The target is a bacterial nucleotidyltransferase domain-containing protein.

Target sequence: MAFQLEKITALAELYGTTRLYLFGSALDNPDEARDIDLACDGISGWKLYELAARLENELNIPFDVVPLSPPNKFTRLIEQRGRRLL

Starting binder: QRRLRLRLIYLGPPDADKVVFVRARTPNGVYEVAGVGDPELASAFLSEEVRAEYGVDPTLEVEEIPASQVSPAVLRVMRRAAERARERARALQ

Predicted starting complex, target first:
């Protein structure tokens, strides 16, 4: 997990991400997680999907990536309870 | 100084065959989103979100391209993201 988090963060930075959070089941139950949920800021919606596809290809596990902007109740919960990676 | 640039994810049918880019122009900045779905539904959803969050009426620009022009890996991710966003929007009600 720790090595994967460094790779995840490095790839997200390469795509222009300015803030990155891990949330969802990978945070709560890492051994049982079937996908990895990330929240990103700083990149366009197109690049958000390209980043998720690149991560899935590199790490061979599904990634779901959501934007942190515009802020809403869901993004505020992620910022409150998620693990900041960037 | 610099205008704040925000990115929005819209919701659409997960089996849509088009990729949609929507830009919402406001006095406070430009909001961009790309996703899979119906451009009219995405535009209505984005207008309501911008109005609810920022209290302004956006001007919308919509561009769509066939899903066949997008790599299968990116399209799969976009469709999954649209489905997940729809589920989360219902939960937030």
């Amino acid at each position: 997990m720790a090595f994967q988090l460094e790779k995840i963060t490095a790839l997200a930075e390469l795509y222009g991400t300015t803030r990155l959070y891990l949330f969802g089941s990978a945070l709560d139950n890492p051994d049982e997680a079937r996908d990895i949920d990330l929240a990103c800021d700083g990149i366009s919606g197109w690049k958000l999907y390209e980043l998720a596809a690149r991560l899935e290809n590199e790490l061979n596990i599904p990634f779901d990536v959501v934007p942190l902007s515009p802020p809403n109740k869901f993004t505020r919960l992620i910022e409150q309870r998620g693990r900041r990676l960037l | 100084q610099r205008r704040l640039r925000l990115r929005l994810i819209y919701l659409g049918p997960p089996d849509a065959d088009k990729v949609v880019f929507v830009r919402a122009r406001t006095p406070n900045g430009v909001y961009e989103v790309a996703g899979v779905g119906d451009p009219e539904l995405a535009s209505a959803f984005l207008s309501e979100e911008v109005r609810a969050e920022y209290g302004v009426d956006p001007t919308l620009e919509v561009e769509e391209i066939p899903a066949s022009q997008v790599s299968p890996a990116v399209l799969r991710v976009m469709r999954r993201a649209a489905e997940r966003a729809r589920e989360r929007a219902r939960a937030l009600q």

All structures and effects on binding described here are a prediction model's estimates, and none was measured.

The first mutant, Glu53Ser + Tyr54Trp + Arg84Ile, was disfavored by the calculation. Binder Arg84, on the third helix, had formed salt bridges with the target's Asp35, Asp37 and Asp64, whereas the other two residues had only grazed the target. The mutant could not be placed with confidence. Isoleucine cannot pair with carboxylates, a plausible cause, though the replacements were not separated.

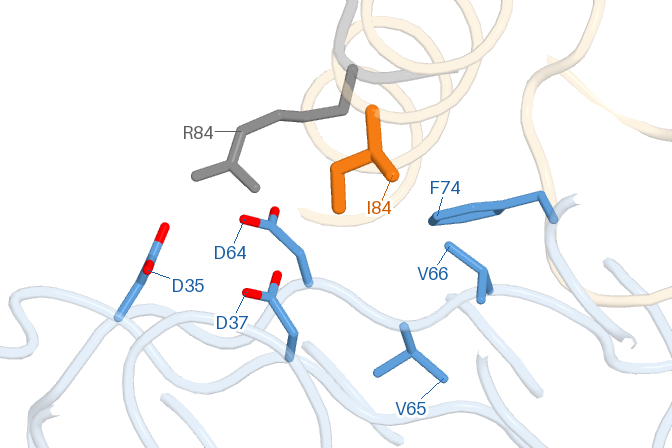
Arg84Ile overlaid on the earlier pose near target Asp35, Asp37 and Asp64, with the old side chain gray, the new one orange and target residues blue. Each close-up shows one of several predicted models, with close polar atoms joined by dashes; the text counts only contacts that most of the models share.

Predicted affinity fell with Glu32Asn + Ala73Trp + Met78Glu. Binder Met78, also on the third helix, had rested against target Trp46 and Tyr49, while Ala73 had brushed target Ala53 and Glu32 had no steady partner. No reliable pose emerged. A charge against the aromatic rings may have been costly, as may the bulk of tryptophan.

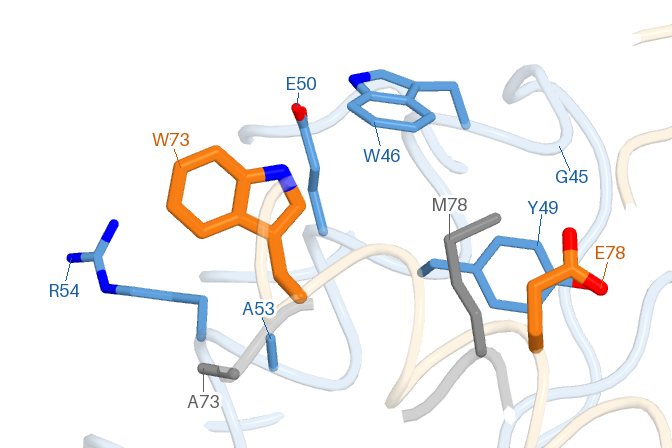
Ala73Trp and Met78Glu overlaid on the earlier pose, with target Trp46, Tyr49 and Ala53.

Ala81Ser left predicted affinity about the same. The binder's alanine had packed against target Tyr49, whereas the serine hydrogen-bonded to target Asp64. That aspartate also exchanged its salt bridge with binder Arg80 for one with Arg88, so gains and losses may have cancelled. The starting binder remained the best design so far.

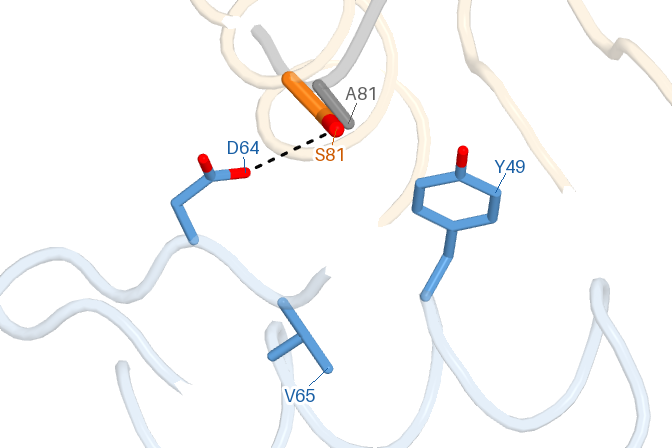
Ala81Ser beside target Tyr49 and Asp64.

Leu6Lys + Met78Gly + Leu92Phe was less likely to bind, by the model. Binder Leu6 and Leu92 had made little or no contact, but glycine removed the side chain lying against target Trp46 and Tyr49 and could also have weakened the helix. Either effect might explain why the mutant had no dependable pose.

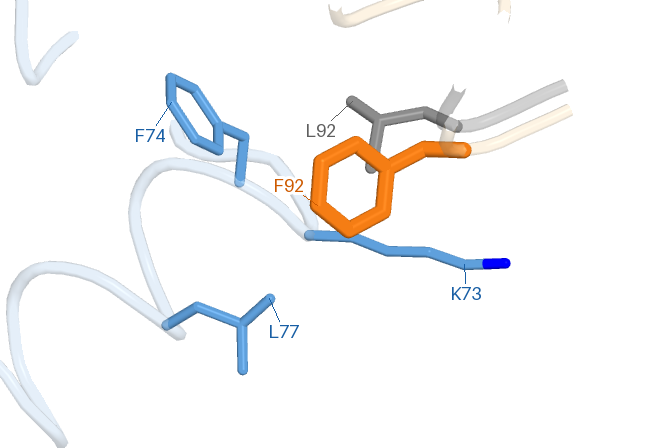
Leu92Phe near target Lys73, Phe74 and Leu77.

With Val70Ile + Val77Ala + Arg84Phe, predicted affinity decreased. Binder Val70, in a loop, had touched target Trp46, and Val77 had lain against target Tyr49, Ala52 and Ala53. The new pose was uncertain. Loss of the positive charge at binder position 84 was again a suspect, although both valines changed with it.

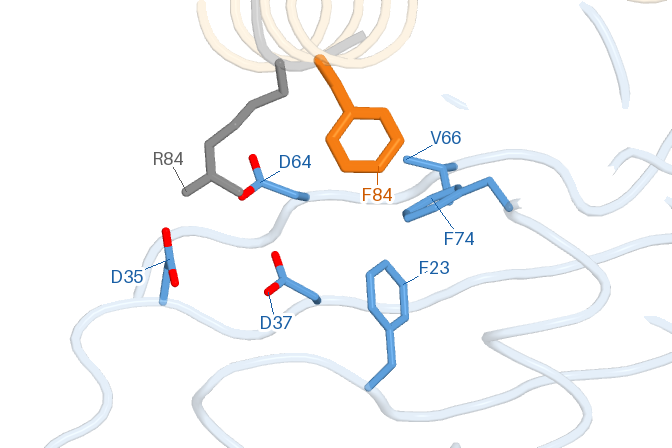
Arg84Phe near target Asp35, Asp37, Asp64 and Phe74.

Leu8Asn + Glu49Leu + Ala73Leu made little difference to predicted affinity. The pose shifted, and binder Leu73 reached target Ala53 and Glu56, while binder Arg80 lost its packing against target Asp64. The binder's new Asn8 made only glancing contact, and its position 49 still had no steady partner. None of these replacements was kept.

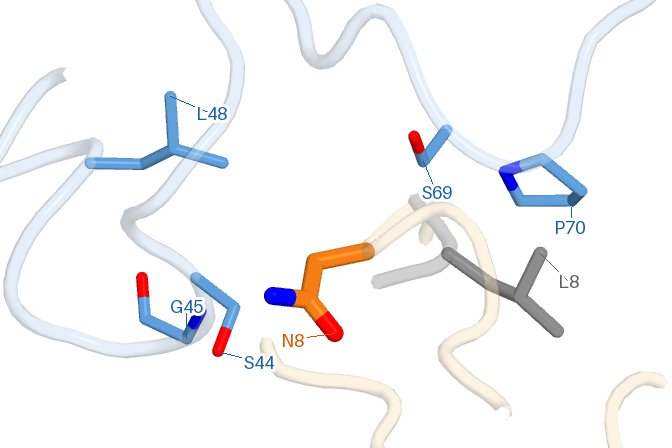
Leu8Asn with target Leu48, Ser69 and Pro70.

Predicted affinity rose with Ile9Gly. This binder loop residue had only skimmed target Tyr49, and the glycine made no lasting contact. The pose shifted, however, bringing binder Leu4 against target Lys73 and binder Tyr31 against target Pro70. A smaller, more flexible residue may have let other parts of the binder settle onto the target. This mutant became the best design so far.

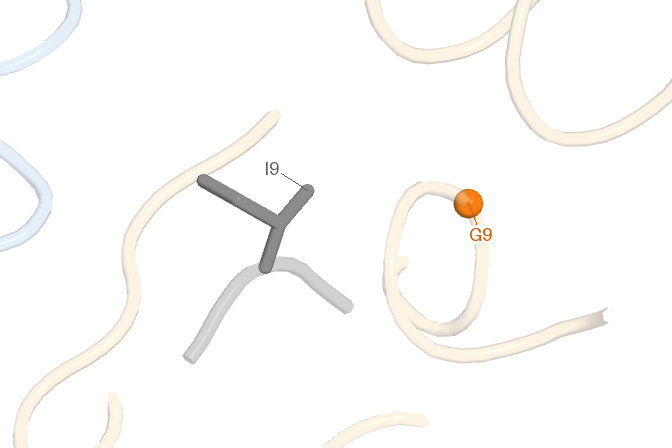
Ile9Gly, with the old binder overlaid on the new pose and no target residue near enough to draw.

Phe21Glu + Met78Phe was strongly disfavored by the calculation. Both binder residues had packed against target Trp46, Phe21 from the first strand and Met78 from the third helix, and the mutant had no trustworthy pose. Glutamate is a poor substitute for a ring in a nonpolar cluster, and rigid phenylalanine may not fit where flexible methionine did. Their separate costs were unknown.

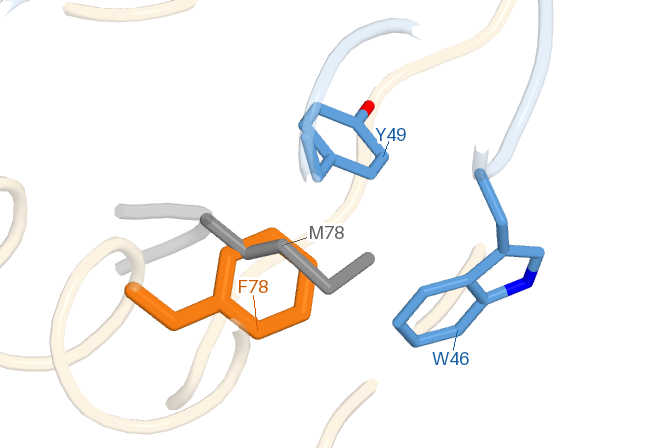
Met78Phe beside target Trp46 and Tyr49.

Arg84Met alone made predicted affinity fall sharply. Methionine kept a long, flexible side chain but lacked the charge that had paired with target Asp35, Asp37 and Asp64, and the model could no longer place the binder confidently. Together with the isoleucine and phenylalanine mutants, this suggested that the acidic patch needed a positive partner.

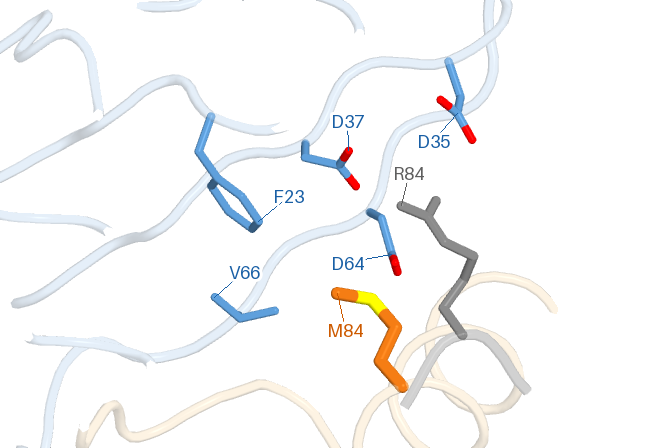
Arg84Met overlaid on the earlier pose, with target Asp35, Asp37 and Asp64.

Arg7Ala + Glu49Asp + Met78Lys was much less likely to bind, by the model. Binder Arg7 had been marginal, but Glu49 now hydrogen-bonded to target Asn72 in the best design so far, and the shorter aspartate might not reach. Lysine also brought a charge to the nonpolar contact with target Trp46 and Tyr49. With no credible pose, these explanations could not be distinguished.

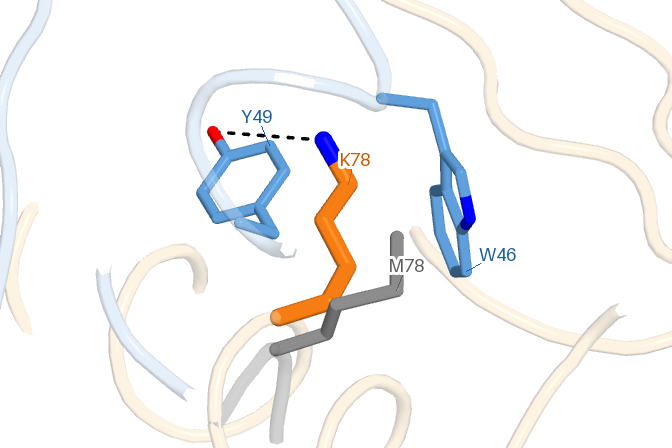
Met78Lys beside target Trp46 and Tyr49.

The calculation favored Ala16Ser + Ala81Ser + Arg84Lys. Binder Lys84 kept the salt bridges to target Asp35 and Asp37 and still packed against Asp64, but no longer paired with its charge. Binder Ser81 donated a hydrogen bond to that aspartate, while Ser16 stayed clear of the target. Binder Leu46 also gained contact with target Pro70, as binder Leu4 left target Lys73. Ala81Ser alone had been neutral in the starting binder, so lysine and serine may have complemented each other here, though no single replacement could be credited. All three were carried forward.

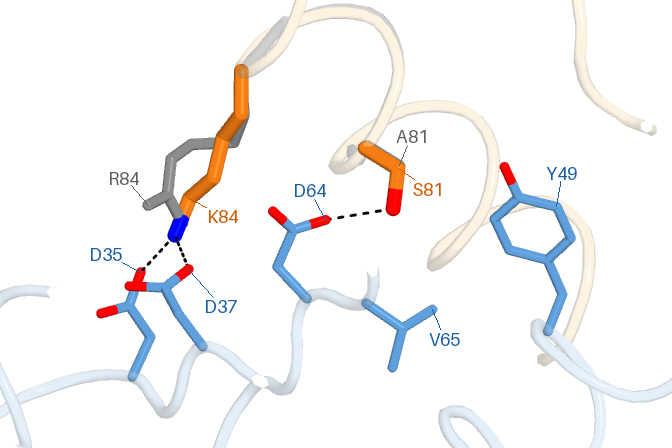
Arg84Lys and Ala81Ser with target Asp35, Asp37, Tyr49 and Asp64.

Predicted affinity decreased with Ser16Ala + Glu53Arg + Val77Ala. Binder Glu53, on the second helix, had packed against target Pro71 and formed a salt bridge with target Arg76. The arginine did neither, perhaps repelled by the like charge, and binder Leu46 lost target Pro70. Binder position 77 moved its contact from target Ala52 and Ala53 to Tyr49, while position 16 remained free.

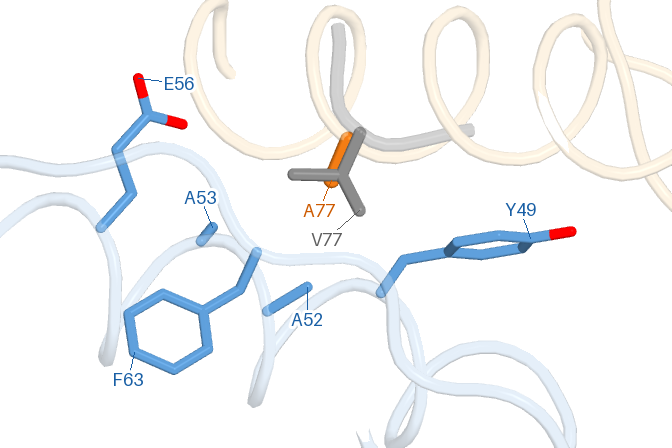
Val77Ala with target Tyr49, Ala52 and Ala53.

For Val50Ile + Val77Ala, predicted affinity increased. On the binder's second helix, Val50 had scarcely reached target Pro70, whereas the larger isoleucine packed against its ring. Binder Ala77 again traded target Ala52 and Ala53 for Tyr49, which binder Ser81 now touched too. Alanine was thus acceptable here, pointing to charge reversal as the likelier problem in the previous mutant. This pair joined the best design so far, although their separate contributions were unresolved.

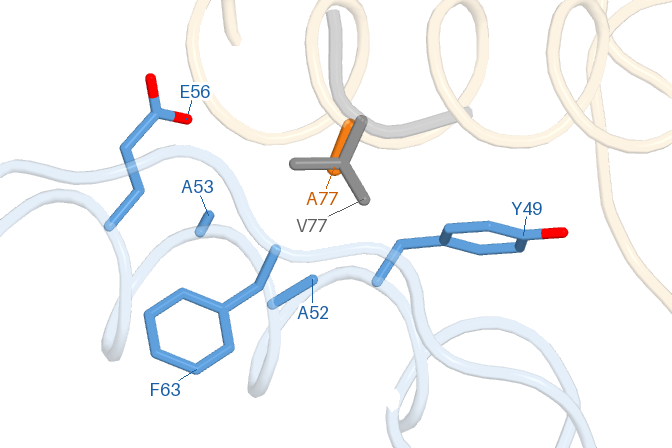
Val77Ala near target Tyr49, Ala52, Ala53 and Glu56.

Ser43Ala + Phe45Tyr + Leu46Ile lowered predicted affinity. Of these second-helix residues, only binder Leu46 had a steady contact, with target Pro70, and isoleucine lost it. Binder Val19 and Glu32 also lost their contacts with target Trp46 and Ser44, respectively, although binder Val74 gained one with Trp46. Isoleucine branches nearer the backbone than leucine, which may have shortened its reach or disturbed the helix.

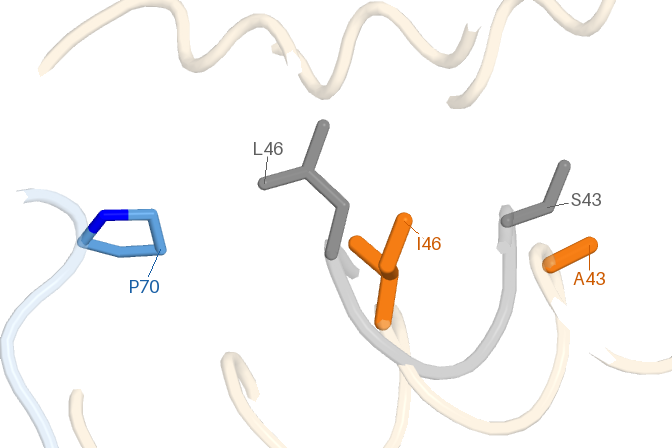
Leu46Ile and Ser43Ala with target Pro70.

Arg90Ala was neither favored nor disfavored by the calculation. Neither side chain engaged the target from this position near the end of the binder's third helix, so this charge appeared dispensable for binding. The best design so far kept its arginine.

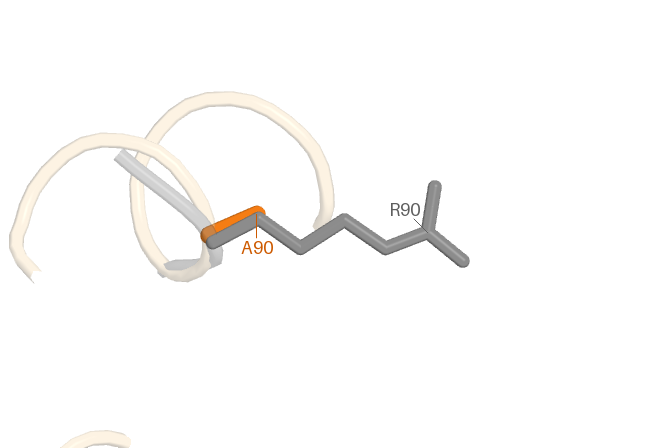
Arg90Ala, with no target residue near enough to draw.

Predicted affinity was essentially unchanged by Leu8Pro + Leu41Glu + Tyr54Gln. Binder Pro8 made new contacts with target Val66 and Phe74, while position 41 stayed free and position 54 remained marginal. Binder Glu32 exchanged its hydrogen bond to target Ser44 for a backbone bond to Gly45. The added contacts did not explain the lack of gain, and the replacements were not kept.

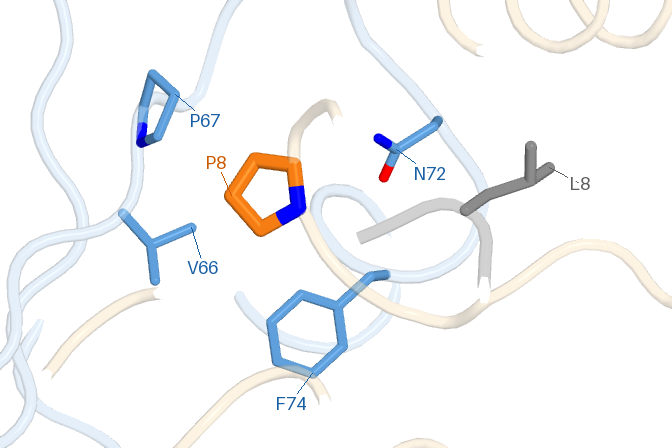
Leu8Pro near target Val66 and Phe74, with the old binder overlaid on the new pose.

The best design overall carried Ile9Gly + Ala16Ser + Val50Ile + Val77Ala + Ala81Ser + Arg84Lys. Its predicted affinity was far above that of the starting binder, and its interface was modelled with confidence.

Final binder: QRRLRLRLGYLGPPDSDKVVFVRARTPNGVYEVAGVGDPELASAFLSEEIRAEYGVDPTLEVEEIPASQVSPAVLRAMRRSAEKARERARALQ

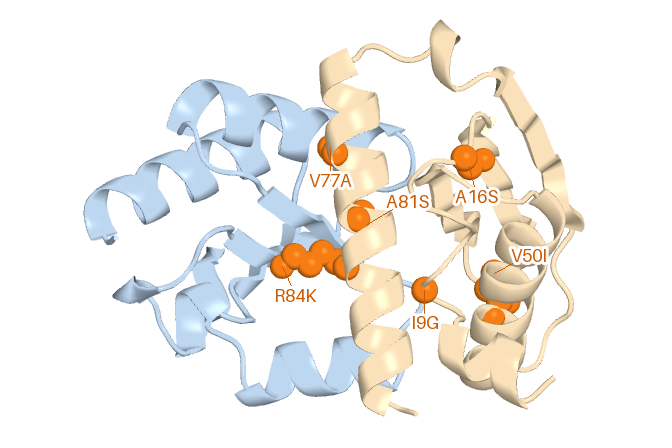
The final complex, with the target pale blue, the binder pale orange and the side chains that differ from the start as orange spheres.

The predictions favored a positive charge at binder position 84, facing target Asp35 and Asp37, with lysine or arginine preferred to any nonpolar residue tried. In the best design, binder Ser81 and Arg88 served target Asp64, and binder Arg76 and Arg80 paired with target Glu56. Target Trp46 called for nonpolar cover from binder Val19, Phe21, Ile65, Val70 and Met78, with Met78 and a small residue at position 77 against target Tyr49. Every mutant that replaced Met78 was disfavored, though always with other replacements present.

Around target Pro70, the model preferred designs with binder Tyr31, Leu46 and Ile50 packed against the ring and Glu53 paired with target Arg76. It also favored glycine over isoleucine at binder position 9, which made no steady contact itself. The changes to avoid, by these predictions, were removing the charge at binder position 84 and, less certainly, reversing it at position 53 or bringing charged residues against target Trp46.